Designing a minibinder against repressor protein CI

A methionine on a helix near the C terminus of repressor protein CI lies among the nonpolar side chains of the starting design, an 83-residue helical minibinder. Nothing here comes from a binding experiment: every structure and outcome is the product of a prediction model.

Target sequence: MARTELTPQDKEYKKIISSRLNDLLSRSGRKQIDITRSVGIPASTLTGYFKGTRLPSPKNVEKLAEYFNVEKSDIDPRFGRDPKEDDEKPLTRNQKLIAYSIDPDISDEERQAIIEMVQAAKKFRRRI

Starting binder: SREELRALLRELRRHAMEAVRDSPEAAEYASHLLDDFSEFAFDAAAGRGSPEDMEFYVFEFARLLRGSLAAKRAFIRVLEAIQ

Folding the sequences together gives this model.
Amino acid sequence: MARTELTPQDKEYKKIISSRLNDLLSRSGRKQIDITRSVGIPASTLTGYFKGTRLPSPKNVEKLAEYFNVEKSDIDPRFGRDPKEDDEKPLTRNQKLIAYSIDPDISDEERQAIIEMVQAAKKFRRRI
Amino acid sequence: SREELRALLRELRRHAMEAVRDSPEAAEYASHLLDDFSEFAFDAAAGRGSPEDMEFYVFEFARLLRGSLAAKRAFIRVLEAIQ
């Protein structure tokens, strides 16, 4: 019943994002309310991000990155690679999705759908 | 067309929310992800948007919609419309 919910990995993402946001806020000398006032993210939503109880949406990560003048991947590991883990040849998100699609727990039709999604991302990357 | 894309996004939302209906946490996240993706889709159809953001959405929808072929196919139709 919870197979569409990736709770253990989401829990780790929430922890990493929370730690990075707390570090950024501490170094900035600002308060959480200053972020709400500047970029319009509701205070209760920000509290969830800072406490590690909510996973931020992509748009809110973008707003936070702009506020702190950092890259989205500096806040949220879902946007990039962790080069410290795979220094020589890190996997792209598309390579990770292809590896995921080989997972024997998914149906052939679902695997094919994931491959089509990856192919669409490659096509989008090549457009002008 | 914008009307066609809007209809495809509506169908994606319907299938996606059905796929996650039994998990309140997943449903809350999916709702926000779909809102953000809808904005991205219109930007992408207008020739904007980064490949990094597209890859983010592909990864997130692949994992969020695990076990729902219908929702994944609805997502693919949106991707085809913005190409």

That methionine is Met117. Binder helices 3 and 4 cover it and its neighbors, while helices 2 and 3 reach a more charged region around the target's Arg54, Pro58 and Arg78. Each candidate carries binder mutations and is compared with the parent, the best design so far.

1. L69T with L79W is disfavored by the calculation, and the starting design remains the parent. In helix 4, Leu69 rests against the target's Glu109 and Glu110, and Leu79 against Met117 and Ala120. The candidate cannot be placed reliably, so its contacts are unknown. Threonine may cover too little surface, or tryptophan may be too bulky.

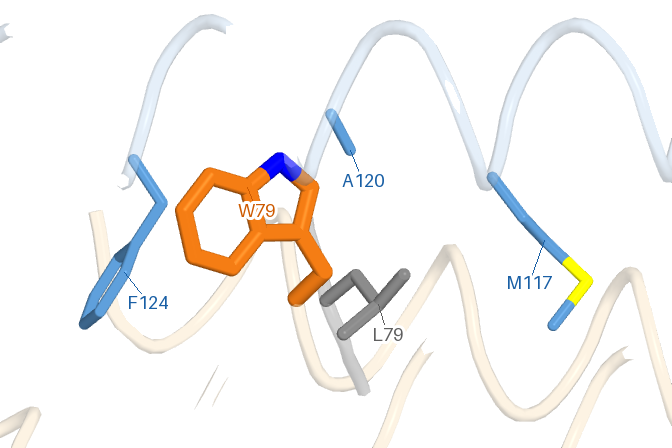
L79W beside target Met117, Ala120 and Phe124, with the old side chain gray, the new one orange and target residues blue. In every panel, a dashed line is a polar contact in that particular model; the discussion ignores those that don't recur across predictions.

2. F75I is predicted to be neutral and is not kept. Both side chains reach from helix 4 to the target's Met117, suggesting that this contact does not need an aromatic ring.

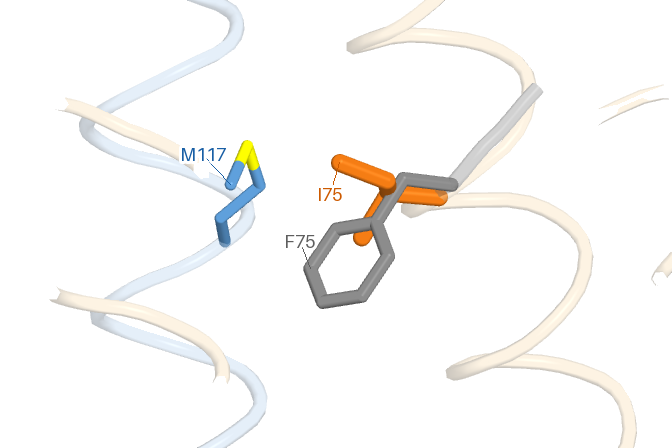
F75I beside target Met117.

3. D36L, Y57M, R63Y and R66Y together are computed to be strongly unfavorable, and the parent stays. In the parent, Asp36 hydrogen-bonds to target Ser57, Tyr57 lies against Pro58, Arg63 forms a salt bridge with Asp10, and Arg66 only grazes the target. Removing these charges may cost polar pairing, but the candidate has no dependable binding pose and no single mutation can be blamed.

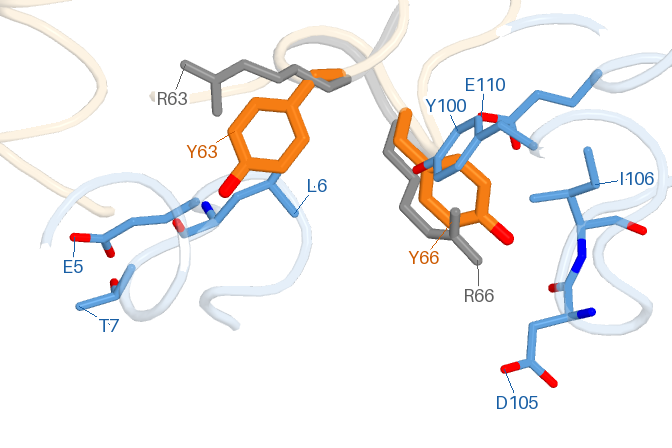
R63Y and R66Y laid onto the parent's pose, near target Glu5, Leu6, Thr7, Tyr100 and Glu110.

4. Q83N makes the binder more likely to bind, by the model, and gives the new parent. The terminal glutamine leans on target Lys123, whereas the shorter asparagine only brushes Lys123 and Arg127. The local contacts do not explain the gain. It may come from helix 3, where Glu60 gains a salt bridge to target Arg81, and Glu55 and Phe59 now meet Asp82.

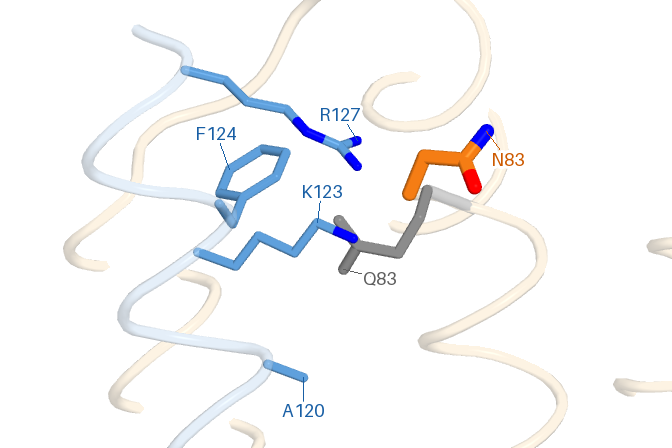
Q83N with target Ala120, Lys123, Phe124 and Arg127.

5. E28D with F61M leaves the prediction about level, so neither is carried forward. The shorter acid in helix 2 keeps the salt bridge to target Arg54, and methionine, like phenylalanine, hardly reaches Met117. A few contacts with the target's Asp82 and Phe124 disappear at no evident cost.

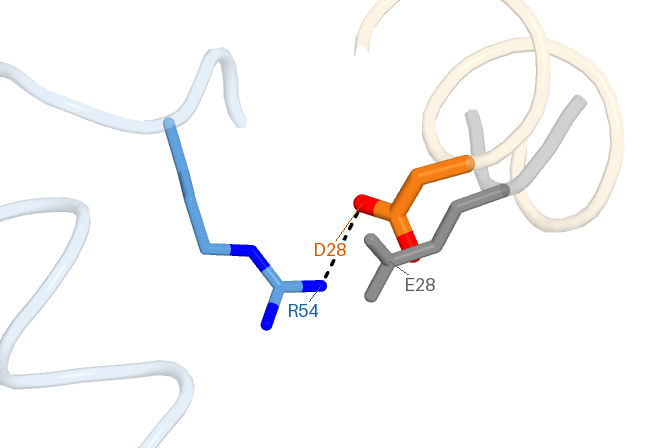
E28D beside target Arg54.

6. A26R with D53Y is favored by the calculation and becomes the parent. Ala26 in helix 2 only skims target Thr4, but arginine reaches Leu6 and pairs with Asp10. In helix 3, Asp53 gives up its salt bridge to target Lys72, which binder Glu52 takes over. Tyr53 sets its ring against target Pro58, Lys72 and Phe79 and hydrogen-bonds to Glu62. Both larger side chains add contact, and either could account for the gain.

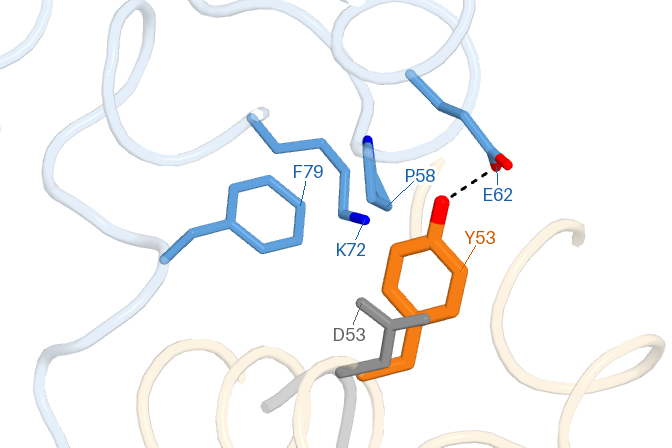
D53Y among target Pro58, Glu62, Lys72 and Phe79.

7. For R26E with R66K, the predicted effect is negative, and both are dropped. Glu26 still touches target Leu6 but cannot pair with Asp10. Lys66, in the loop after helix 3, stays against target Asp103 without the arginine's salt bridge. The lost charge pairing is a plausible cause, though the two effects cannot be separated.

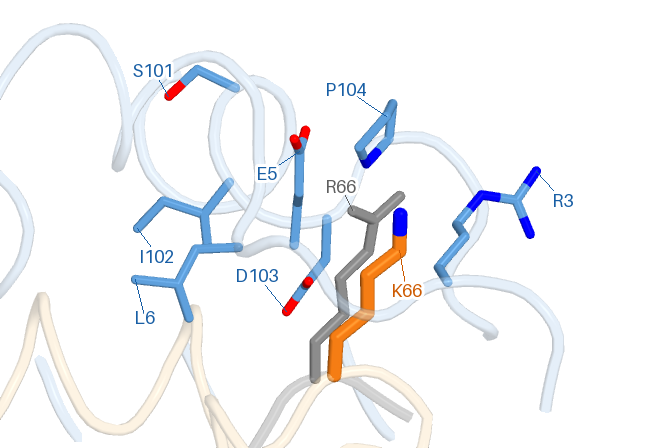
R66K near target Arg3, Glu5, Leu6, Ile102 and Asp103.

8. I76L is computed to make no real difference, and the parent stands. From helix 4, leucine covers the target's Ala113, Glu116 and Met117 just as isoleucine does, so the branching seems unimportant.

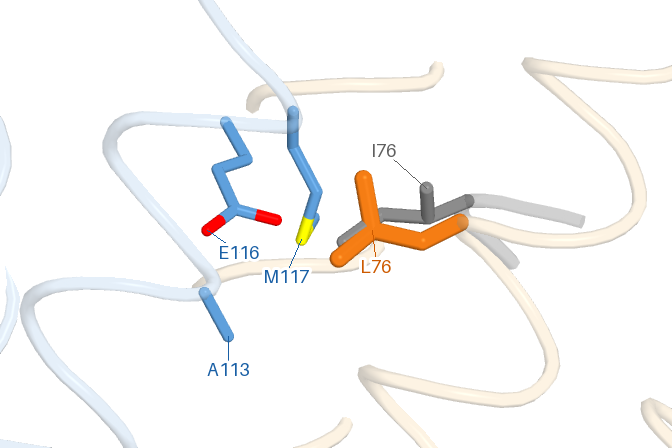
I76L against target Ala113, Glu116 and Met117.

9. The predicted effect of P51A is negligible, and it is not adopted. Pro51, at the start of helix 3, touches target Phe124, Arg125 and Ile128, while alanine retains only Arg125. The extra contacts apparently contribute little.

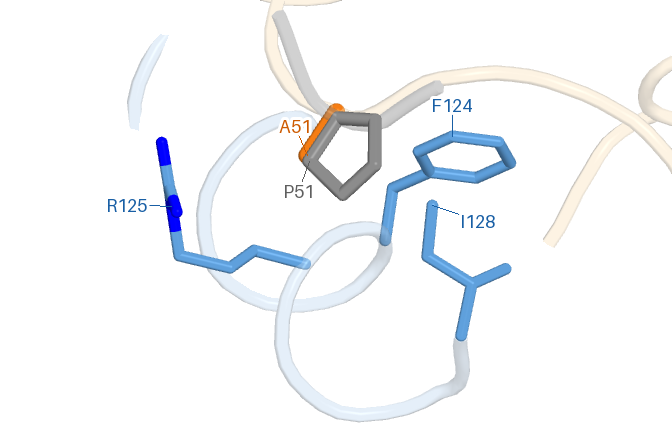
P51A with target Phe124, Arg125 and Ile128.

10. E28M is neither favored nor disfavored, leaving the parent unchanged. Methionine forfeits the glutamate's salt bridge to target Arg54 and finds no lasting partner. The bridge appears dispensable, as exposed ion pairs often are.

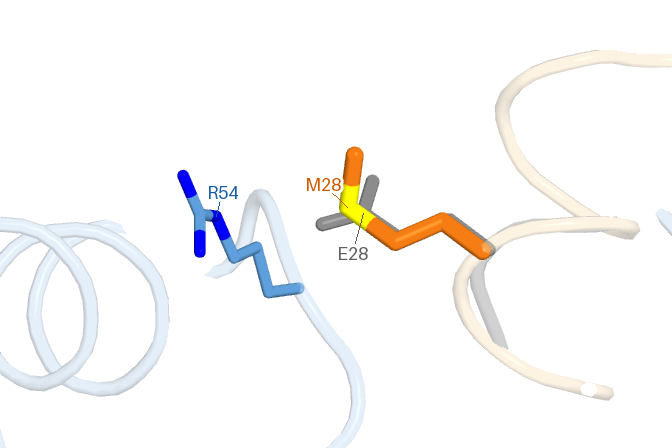
E28M near target Arg54.

11. Y29D is predicted to be beneficial, and this candidate takes over as parent. Tyr29 in helix 2 lies on target Leu55 and hydrogen-bonds to Arg78. Aspartate instead forms a salt bridge with Lys14, despite the like charge of Asp10 nearby. Binder His32 gains contact with Arg54 and Asp36 settles against Ser57, while Arg26 and Glu28 lose their salt bridges. The new ion pair, a reseating of helix 2, or both may explain the result.

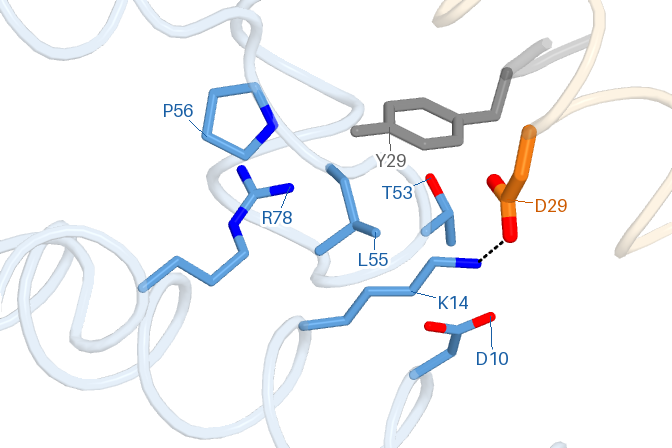
Y29D with target Asp10, Lys14, Leu55 and Arg78.

12. F42Y with E80R comes out neutral in the calculation and is set aside. Neither ring at position 42 has a persistent target contact. Arg80 in helix 4 adds a salt bridge to target Glu116 that Glu80 could not make, with no net predicted benefit.

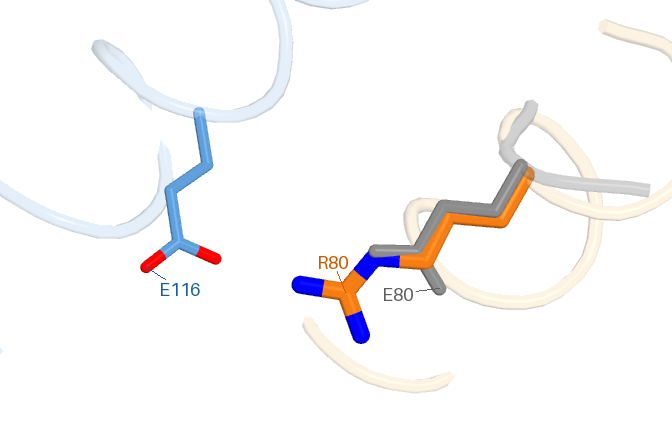
E80R beside target Glu116.

13. With D29Y and R63N, the binder is far less likely to bind, by the model, and the parent is retained. Tyr29 returns to target Leu55 and Arg78, abandoning Lys14. In helix 3, Asn63 offers Asp10 only a hydrogen bond, where arginine made a salt bridge and also lay against Tyr13. Undoing Y29D probably explains part of the drop, and its size suggests that losing Arg63 adds to it.

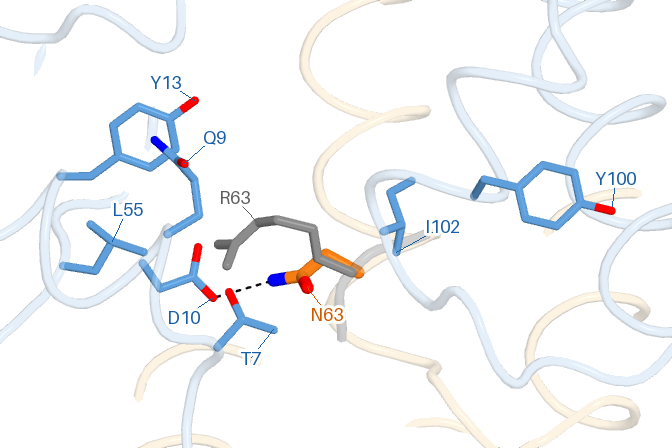
R63N near target Asp10 and Tyr13.

14. G67H with N83E is computed to be unfavorable and is discarded. The backbone of loop residue Gly67 hydrogen-bonds to target Glu110, whereas histidine engages Arg3; binder Lys72 also loses its bridge to Glu110. In this parent, Asn83 hydrogen-bonds to the backbone of target Ala120 and Phe124. Glu83 trades those bonds for a backbone hydrogen bond with Arg127. Either end of helix 4 may be less well anchored.

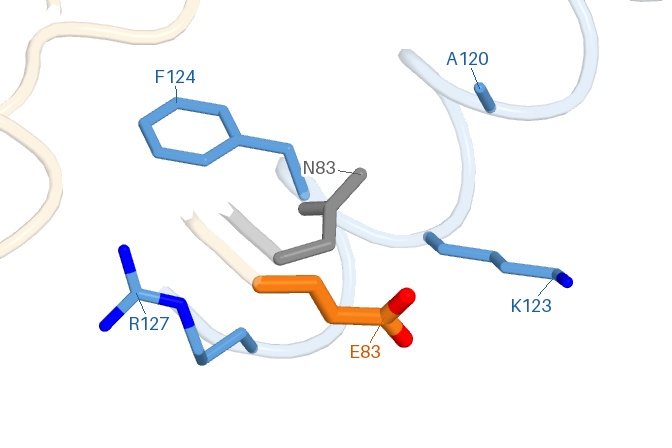
N83E with target Ala120, Lys123, Phe124 and Arg127.

15. The calculation strongly disfavors the combination of G49I, Y53F, F56Q and R66S, so the parent holds. No trustworthy pose emerges. Gly49 has only a glancing contact with target Phe124, but Tyr53 hydrogen-bonds to Glu62, Phe56 nestles among Pro58, Arg78 and Phe79, and Arg66 pairs with Asp103. A polar glutamine seems a poor substitute for that enclosed ring, although any of these mutations could contribute.

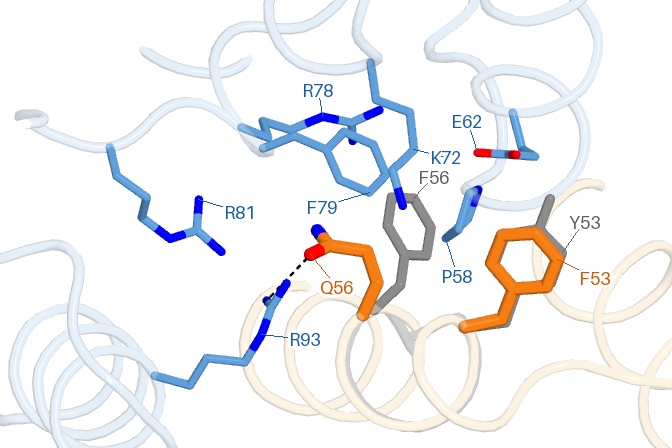
F56Q and Y53F with target Pro58, Glu62, Arg78 and Phe79.

16. H32Q, A46E, P51A and Y57F have a positive predicted effect and are all carried into a new parent. Gln32 keeps the hydrogen bond to target Arg54, position 46 stays clear of the target, Ala51 keeps Arg125 but loses Phe124, and Phe57 still rests on Pro58. Elsewhere, binder Val58 gains contact with Ala121, and Arg66 switches from Asp103 to Asp10 and the backbone of Glu5. These shifts may matter more than the local changes. P51A was neutral alone in an earlier parent, and the others are not tested singly.

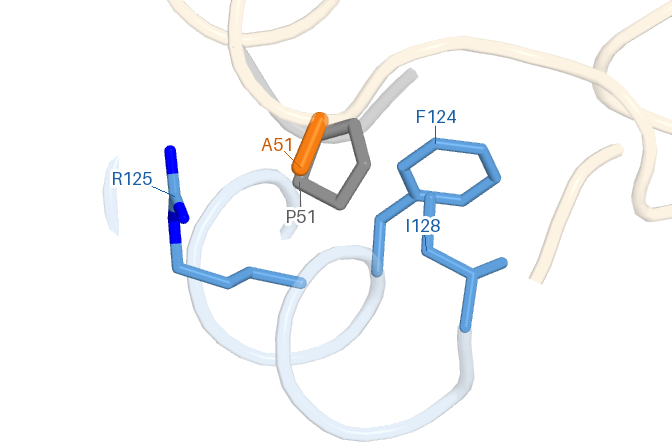
P51A near target Phe124, Arg125 and Ile128.

17. I76L, on this parent, is predicted to be neutral and is not retained. Leucine again matches isoleucine's contacts with target Ala113, Glu116 and Met117.

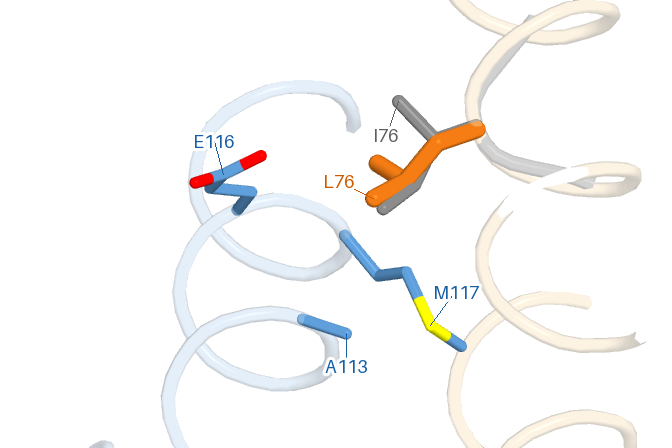
I76L beside target Ala113, Glu116 and Met117.

The best design is candidate 16, which carries A26R, Y29D, H32Q, A46E, P51A, D53Y, Y57F and Q83N. The calculation favors it over the start by a wide margin and models its interface with confidence.

Final binder: SREELRALLRELRRHAMEAVRDSPERAEDASQLLDDFSEFAFDAAEGRGSAEYMEFFVFEFARLLRGSLAAKRAFIRVLEAIN

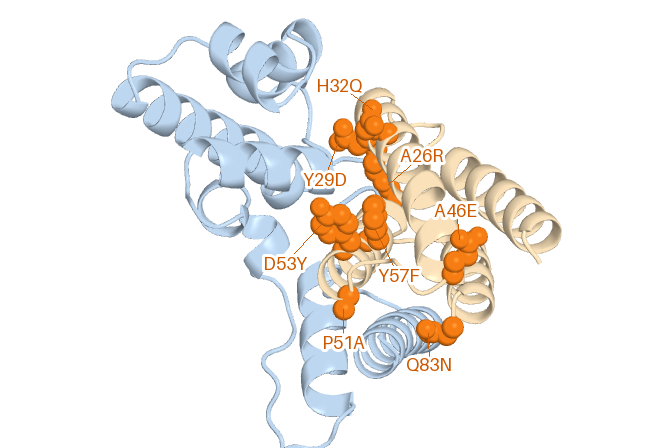
The final complex, with the target pale blue, the binder pale orange and side chains that differ from the start as orange spheres.

Against this target, the predictions favor nonpolar cover for the helix bearing Met117 and Phe124, supplied by binder Met54, Val58, Phe75, Ile76 and Leu79. Isoleucine serves equally at 75, and leucine at 76. Around target Pro58 and Phe79, the favored designs place aromatic rings at 53, 56 and 57, with the Tyr53 hydroxyl reaching Glu62.

At the target's charged N-terminal region, the predictions favor aspartate over tyrosine at binder position 29, facing Lys14. The best design also has arginines at 63 and 66 for Asp10, and at 26 along Thr4 and Leu6. Binder Glu60 pairs with Arg78 and Arg81, while Gly67 and Asn83 hold the ends of helix 4 through hydrogen bonds.

The model argues against replacing those arginines, putting a polar residue at 56, enlarging 67 or 79, or charging 83, though each warning rests on combined mutations. Positions 28 and 51 tolerate change, and salt bridges from 28 or 80 bring no evident predicted gain.